# Reading an interface one mutation at a time: a nanobody on an Hpt domain

The most distinctive residue of this site is a histidine on a helix, the one that typically carries the phosphoryl group in Hpt domains. It belongs to the target, an Hpt domain-containing protein from Brevundimonas. Structures and binding outcomes alike are computed here, and nothing has been measured at the bench.

Target sequence: MSGIPEALRARFVERCRADLETLEGRPDQGVLHRLAHGLSGAGGTFGHPEISGAAGRIDDVLADGGEPEPGDLDALADALRAVIRSAG

The binder is a nanobody, numbered sequentially along the chain shown, not by an antibody scheme.

Starting binder sequence: QVQLQESGGGLVQAGGSLRLSCAASGNILPYLTVGWYRQAPGKEREFVASITRGGSTNYADSVKGRFTISRDNAKNTVYLQMNSLKPEDTAVYYCAVSLYDRADDEDEIDYWGQGTQVTVSS

The two are predicted to dock like this:
């Protein structure tokens, strides 16, 4: 947590708001895969393992050519909402 | 404030080499995927190279084998080594960063540098 500039943390929250909107718009699998891949890496970097966990599971399934579990999609959305709430 | 500054541009003869540097305000580059883009007069800005937080690299086909991207996290700096330069490489080169591992997609860029001119004479 310490060492990451506040501007980067704030930008990450802005990206989470945009990503939640995308996720709630029922994206195609290509868009979903890009979203999950980005969040899988960035969540952990910015101190949100719940985001990385759910996004990573979705990313892994899509990389294998499978279909993500609805529960993982819900978990990702909930994790994004939590980040947005705690910032606001 | 996040600020990116490119340096190392200039005039060079075809076949020559230049090394561009990208430095950032604060110690931010280790947390980011970094890319280089370029824009020639009258053309759209195009992807050149990127390096992820973990060190994985990606290159545009037009520069593979001639350009090398690298990072030195201790110096908070990213480099673009450009060898075997051609007149077609003439452009303004921009440092670009992404919070995600998608610096090869212009739409995923979070911050841009101001640009540095590279001119390759025949």
């Amino acid at each position: 947590m310490s060492g990451i500039p506040e501007a980067l943390r704030a930008r990450f929250v802005e990206r989470c708001r945009a990503d939640l909107e995308t996720l709630e718009g029922r994206p195609d699998q290509g868009v979903l895969h890009r979203l999950a891949h980005g969040l899988s890496g960035a969540g952990g970097t910015f101190g949100h393992p719940e985001i990385s966990g759910a996004a990573g599971r979705i990313d892994d399934v899509l990389a294998d050519g499978g279909e993500p579990e609805p529960g993982d999609l819900d978990a990702l959305a909930d994790a994004l909402r939590a980040v947005i709430r705690s910032a606001g | 404030q996040v600020q990116l500054q490119e340096s190392g541009g200039g005039l060079v003869q075809a076949g020559g080499s230049l090394r561009l540097s990208c430095a950032a305000s604060g110690n931010i580059l280790p947390y980011l995927t970094v890319g280089w883009y370029r824009q020639a007069p009258g053309k759209e800005r195009e992807f050149v190279a990127s390096i992820t937080r973990g060190g994985s690299t990606n290159y545009a086909d037009s520069v593979k084998g001639r350009f090398t991207i690298s990072r030195d996290n201790a110096k908070n700096t990213v480099y673009l080594q450009m060898n075997s330069l051609k007149p077609e490489d003439t452009a303004v080169y921009y440092c670009a960063v992404s919070l995600y591992d998608r610096a090869d997609d212009e739409d995923e860029i979070d911050y841009w540098g101001q640009g540095t001119q590279v001119t390759v004479s025949s």

The histidine is H37. Around it on the target lie G38, L39 and A42, three arginines (R11, R15 and R34), and a greasy patch made of L8, F12 and F46 beside the loop residues G3, I4 and P5. So the site mixes positive charge with hydrophobic surface.

In the starting model, the binder's CDR1 covers the patch: I28 packs against P5 and L8, Y31 against G3, I4, L8 and T45, and L32 against L8. CDR3 does the rest. Its L99 sits on R11, F12 and F46, and its Y100 lies among F12, R15, G38, L39 and A42 with a hydrogen bond to D19. Binder R102 is close to target R34, a pairing of like charges. E108 forms a salt bridge with R15, D110 bridges R11 and R15, and Y111 packs on R11.

## The hydrophobic patch and its neighbors

**Trial 1** is Y31W/E108D/Y111W. On the starting binder, Y31 rests on target G3, I4, L8 and T45, E108 pairs with R15, and Y111 touches R11.

Predicted affinity is higher, and all three mutations carry forward. W31 now reaches P5 as well as G3, I4 and L8, though it gives up T45. W111 adds L8 to R11, while D108 swaps the salt bridge for a backbone hydrogen bond to R15. Larger aromatic surface on a greasy patch is a likely reason, but the three changes cannot be separated here.

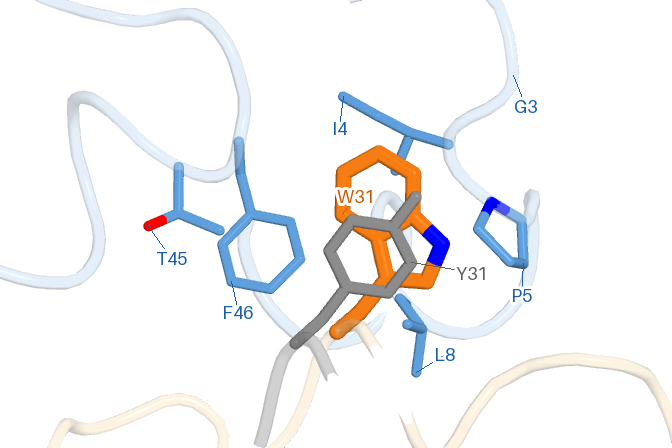
Close-up of Y31W near target residues G3, I4, P5, L8, T45 and F46, with the old side chain in gray, the new one in orange and the target's residues in blue. Throughout, dashed lines are the polar contacts of just the one model drawn; the text counts only contacts that most of the models share.

**Trial 2** is L99V/Y100F/W111Y. In the best design so far, L99 packs on target L8, R11, F12 and F46, Y100 hydrogen-bonds to R15 and D19, and W111 covers L8 and R11.

This variant scores below the best design so far in the predictions, so it is set aside. V99 keeps only R11 and F46, Y111 keeps only R11, and F100 still packs widely but has no hydroxyl for a hydrogen bond. Lost hydrophobic surface and lost polar contacts probably both matter, in unknown shares.

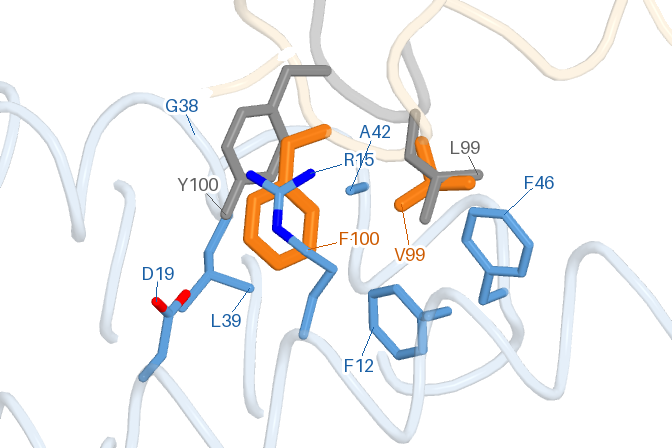
Close-up of Y100F and L99V near target residues F12, R15, D19, G38, L39, A42 and F46.

## The arginine side

**Trial 3** is D108Y. The binder's D108 touches the target through its backbone, in a hydrogen bond to R15.

Predicted affinity is essentially unchanged, and the best design so far stays as it was. Y108 keeps the backbone bond and adds packing on R34 and a hydrogen bond to the backbone of L35. These extra contacts bring no predicted gain, and the model does not show why.

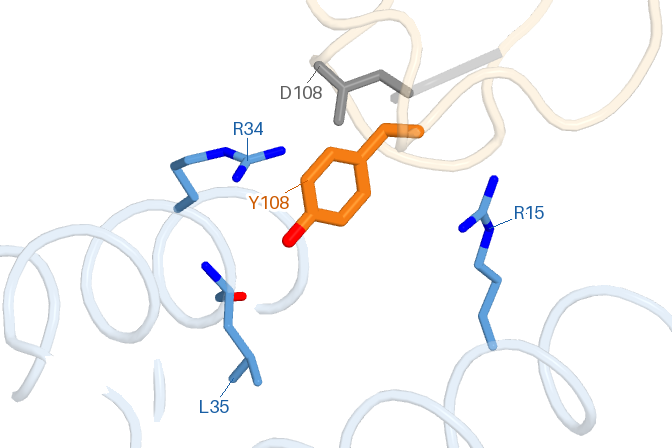
Close-up of D108Y near target residues R15, R34 and L35.

**Trial 4** is R102Y/D108Y. Binder R102 hydrogen-bonds to the backbone of target R34, and D108 again has its backbone bond to R15.

The modelled interaction gets stronger, and both mutations carry forward. Y102 keeps the bond to the R34 backbone and also packs on R34, H37 and G38, while Y108 only grazes its surroundings. Binder D104 gains a salt bridge with R34. Since D108Y alone made no difference, R102Y is probably the main contributor, perhaps because it replaces a positive charge near R34 with a neutral aromatic ring.

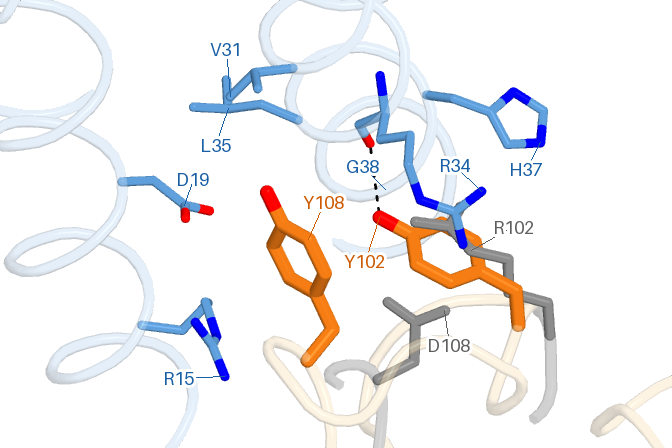
Close-up of R102Y and D108Y near target residues R15, D19, V31, R34, L35, H37 and G38.

**Trial 5** is D110A. Binder D110 packs on target R11 and forms salt bridges with both R11 and R15, so the mutation removes a negative charge facing two positive ones.

The variant nevertheless scores above the best design so far in the predictions, and D110A carries forward. A110 still packs on R11 and makes a backbone hydrogen bond to it, and binder D101 now hydrogen-bonds to H37. Simple charge counting would suggest the opposite result, and the contacts only partly account for it.

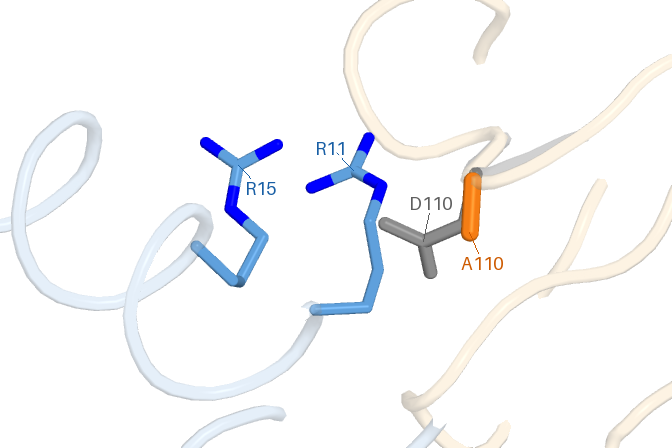
Close-up of D110A near target residues R11 and R15.

## The CDR3 tyrosine and the CDR1 leucine

**Trial 6** is Y100R. Binder Y100 packs on target R15, G38, L39 and A42 and hydrogen-bonds to D19. An arginine might pair with D19, but it would also sit beside R15.

Predicted affinity is far lower, and the mutation is dropped. The model no longer settles on a reliable placement, so there are no new contacts to read. Repulsion from R15 and loss of the aromatic ring are plausible causes.

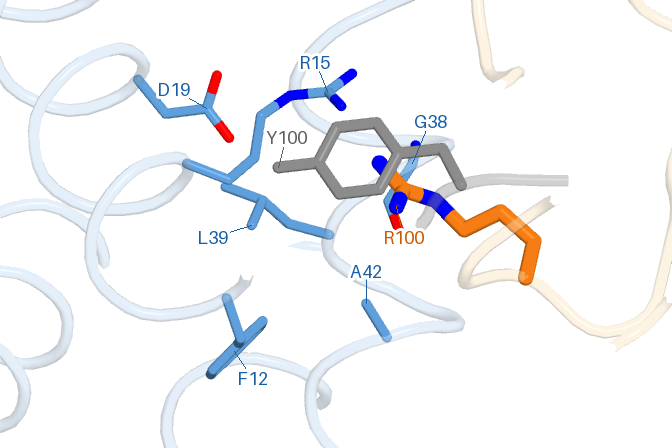
Close-up of Y100R near target residues F12, R15, D19, G38, L39 and A42.

**Trial 7** is L32R/Y108P. Binder L32 packs on target L8, and Y108 packs on R15.

The modelled interaction becomes much weaker, and neither mutation is kept. Again the binder has no dependable position on the target. A charged side chain facing L8 is a likely problem, but the proline could also be to blame, and this trial cannot tell them apart.

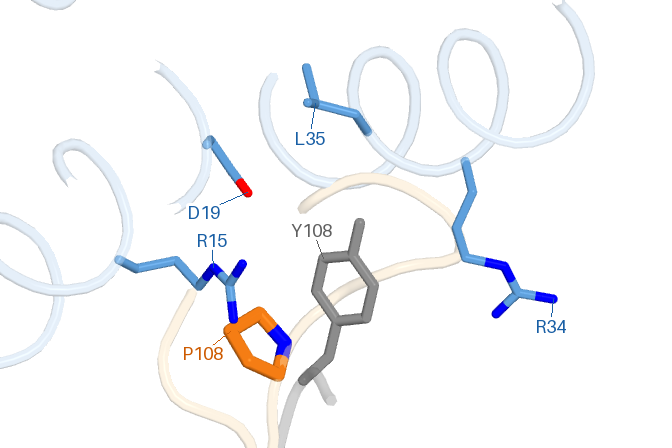
Close-up of Y108P, laid onto the earlier design's pose, near target residues R15, D19, R34 and L35.

**Trial 8** is Y100L/D101Y/D105E. In the best design so far, Y100 has its packing and its bond to D19, D101 hydrogen-bonds to H37, and D105 forms a salt bridge with R34.

This one scores far below the best design so far in the predictions, and is discarded. L100 packs only on R15 and G38, Y101 moves to G41, and E105 hardly meets R34. Binder Y102 also loses its hydrogen bond to the R34 backbone. The losses are spread across the loop, so no single mutation can be blamed.

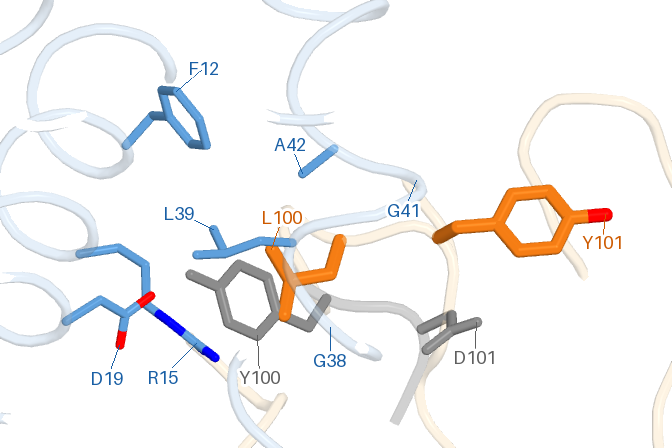
Close-up of Y100L and D101Y near target residues F12, R15, D19, G38, L39, G41 and A42.

**Trial 9** is L32K, at the CDR1 leucine that packs on target L8.

Predicted affinity drops sharply, and L32 stays. The model offers no trustworthy placement. With no other change present, the likely reason is that a charged side chain suits the hydrophobic L8 poorly.

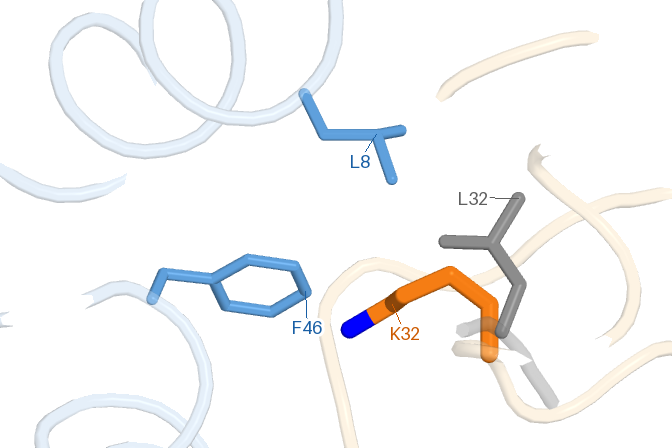
Close-up of L32K, laid onto the earlier design's pose, near target residues L8 and F46.

**Trial 10** is W31Y/Y108D. Binder W31 packs on target G3, I4, P5, L8 and T45, and Y108 packs on R15.

The predicted interaction is much weaker, and both residues stay as they were. Y31 keeps I4, P5 and L8 but loses G3 and T45. D108 gains a salt bridge with R34, while D101 loses its bond to H37. The smaller ring on the patch may be costly, though the pair was not separated.

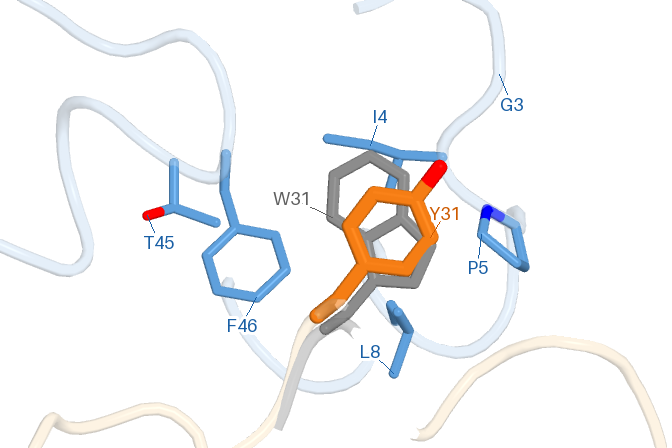
Close-up of W31Y near target residues G3, I4, P5, L8, T45 and F46.

**Trial 11** is L32Y. The leucine's partner is still target L8, and this time the replacement is uncharged and aromatic.

Predicted affinity is again far lower, and L32 is retained. No reliable placement emerges. Charge cannot be the explanation here; tyrosine's greater size or its polar hydroxyl may be.

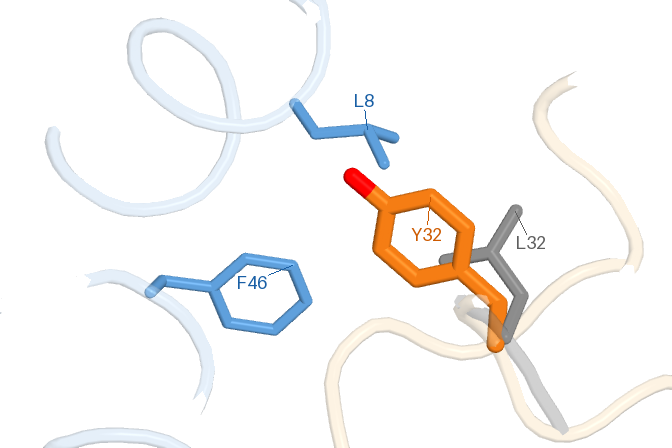
Close-up of L32Y, laid onto the earlier design's pose, near target residues L8 and F46.

## CDR3 around H37 and R34

**Trial 12** is Y100F/Y102S. Binder Y100 has its packing and its bond to D19; Y102 hydrogen-bonds to the backbone of R34 and packs on R34, H37 and G38.

The variant scores below the best design so far in the predictions, and is not kept. F100 packs just as Y100 did but lacks the bond to D19. S102 only brushes H37, and the D104 salt bridge with R34 disappears, although D107 gains one with R15. Serine's small size probably contributes, and the missing hydroxyl at 100 may too.

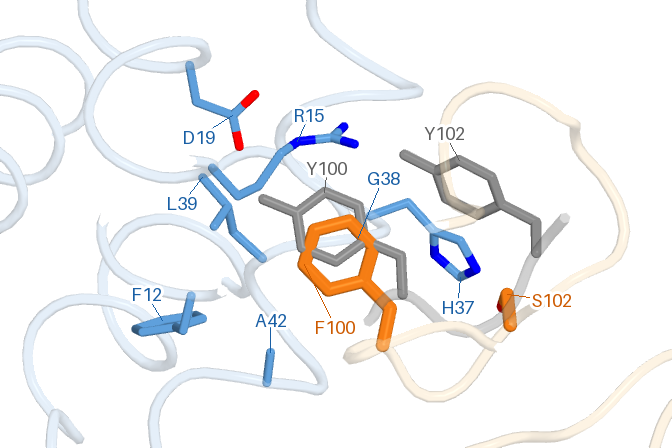
Close-up of Y100F and Y102S near target residues F12, R15, D19, H37, G38, L39 and A42.

**Trial 13** is Y100L, now on its own. It asks whether a hydrophobic but non-aromatic side chain can replace the tyrosine among R15, G38, L39 and A42.

The modelled interaction is much weaker, and Y100 stays. L100 packs only on G38, and the hydrogen bonds from D101 to H37 and from the A110 backbone to R11 are lost as well. Leucine has neither the ring nor the hydroxyl, which fits the result.

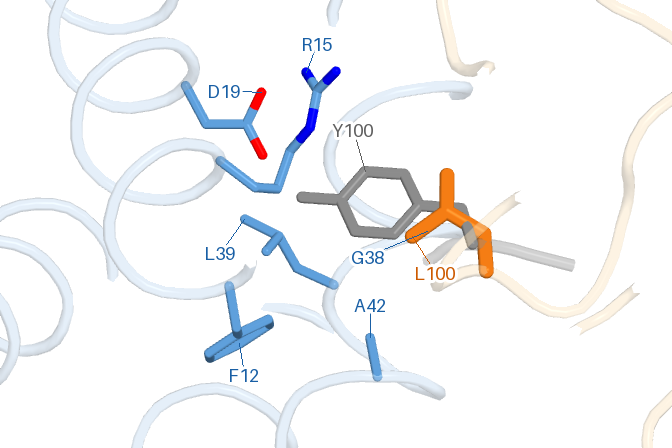
Close-up of Y100L near target residues F12, R15, D19, G38, L39 and A42.

**Trial 14** is D104H/D105L. Both binder aspartates form salt bridges with target R34.

Predicted affinity is lower, and the aspartates stay. H104 finds no lasting partner on the target, and L105 merely packs on R34. The likely cost is the loss of negative charge opposite an arginine, with the two positions' shares unknown.

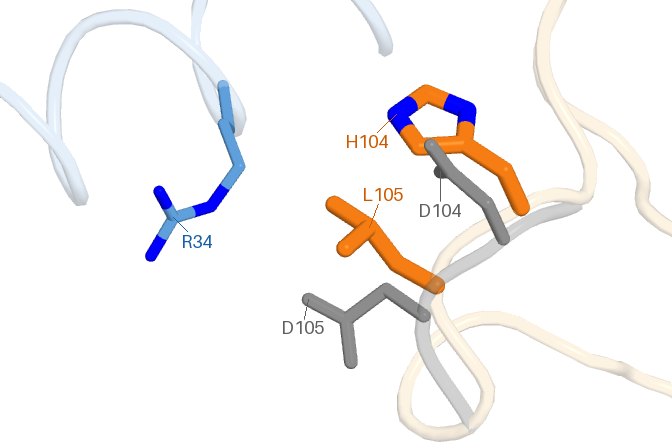
Close-up of D105L and D104H near target residue R34.

**Trial 15** is Y102R, which returns an arginine to the place where Y102 touches R34, H37 and G38.

It scores far below the best design so far in the predictions, and Y102 is kept. R102 packs on H37 and hydrogen-bonds to it, but its contacts with R34 and G38 are gone, as is the D104 salt bridge with R34. Like charge near R34 is the probable difficulty.

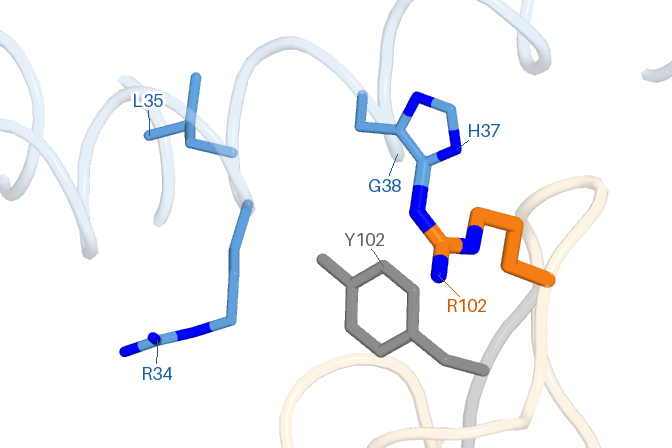
Close-up of Y102R near target residues R34, L35, H37 and G38.

**Trial 16** is D104K, which reverses the charge of one of the two aspartates paired with target R34.

Predicted affinity is far lower, and D104 remains. K104 makes no stable contact with the target, and both the D101 bond to H37 and the Y102 bond to the R34 backbone vanish. A positive charge facing R34 would be expected to repel it.

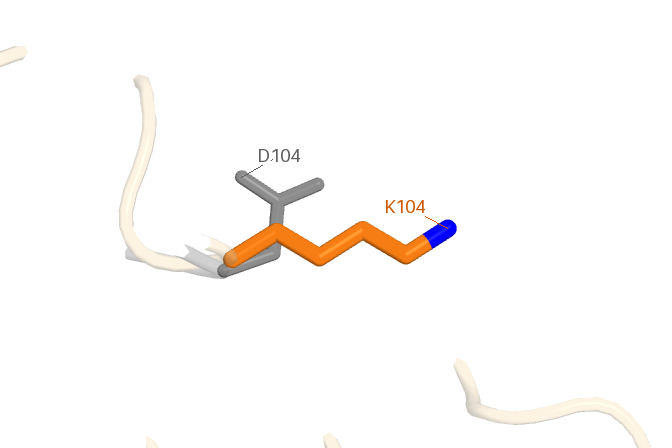
Close-up of D104K, with the old binder laid onto the new pose; no target residue is close enough to be drawn.

## The resulting design

The best design overall is the one from trial 5. It differs from the starting binder by Y31W, R102Y, E108Y, D110A and Y111W, and its predicted affinity is far higher.

Final binder sequence: QVQLQESGGGLVQAGGSLRLSCAASGNILPWLTVGWYRQAPGKEREFVASITRGGSTNYADSVKGRFTISRDNAKNTVYLQMNSLKPEDTAVYYCAVSLYDYADDEDYIAWWGQGTQVTVSS

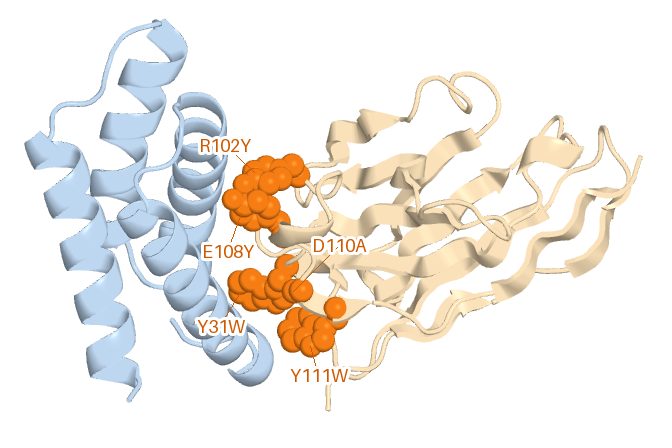
The whole final complex, with the target in pale blue, the binder in pale orange and the side chains that differ from the start as orange spheres.

## What this target wants from a binder

The predictions favor a hydrophobic CDR1 over the patch around L8. Position 32 should stay leucine: lysine and tyrosine each fail there alone. Position 31 appears to prefer tryptophan to tyrosine, and 111 may as well, but those swaps always came with others. Keeping leucine at 99 is sensible on the same terms.

In CDR3, position 100 needs its tyrosine. Arginine and leucine each cost a great deal alone, while phenylalanine was tried only in combinations, so the value of the hydroxyl remains likely but unproven. Position 102 favors a neutral aromatic side chain beside R34 and H37, and arginine is best avoided.

Opposite R34, keep the acid at 104 and avoid lysine there; an acid at 105 is a reasonable choice, though never tested alone. Negative charge is not welcome everywhere, however: at 110, near R11 and R15, alanine is predicted to do better than aspartate. Position 108 seems more tolerant, since aspartate and tyrosine came out level in the one direct comparison.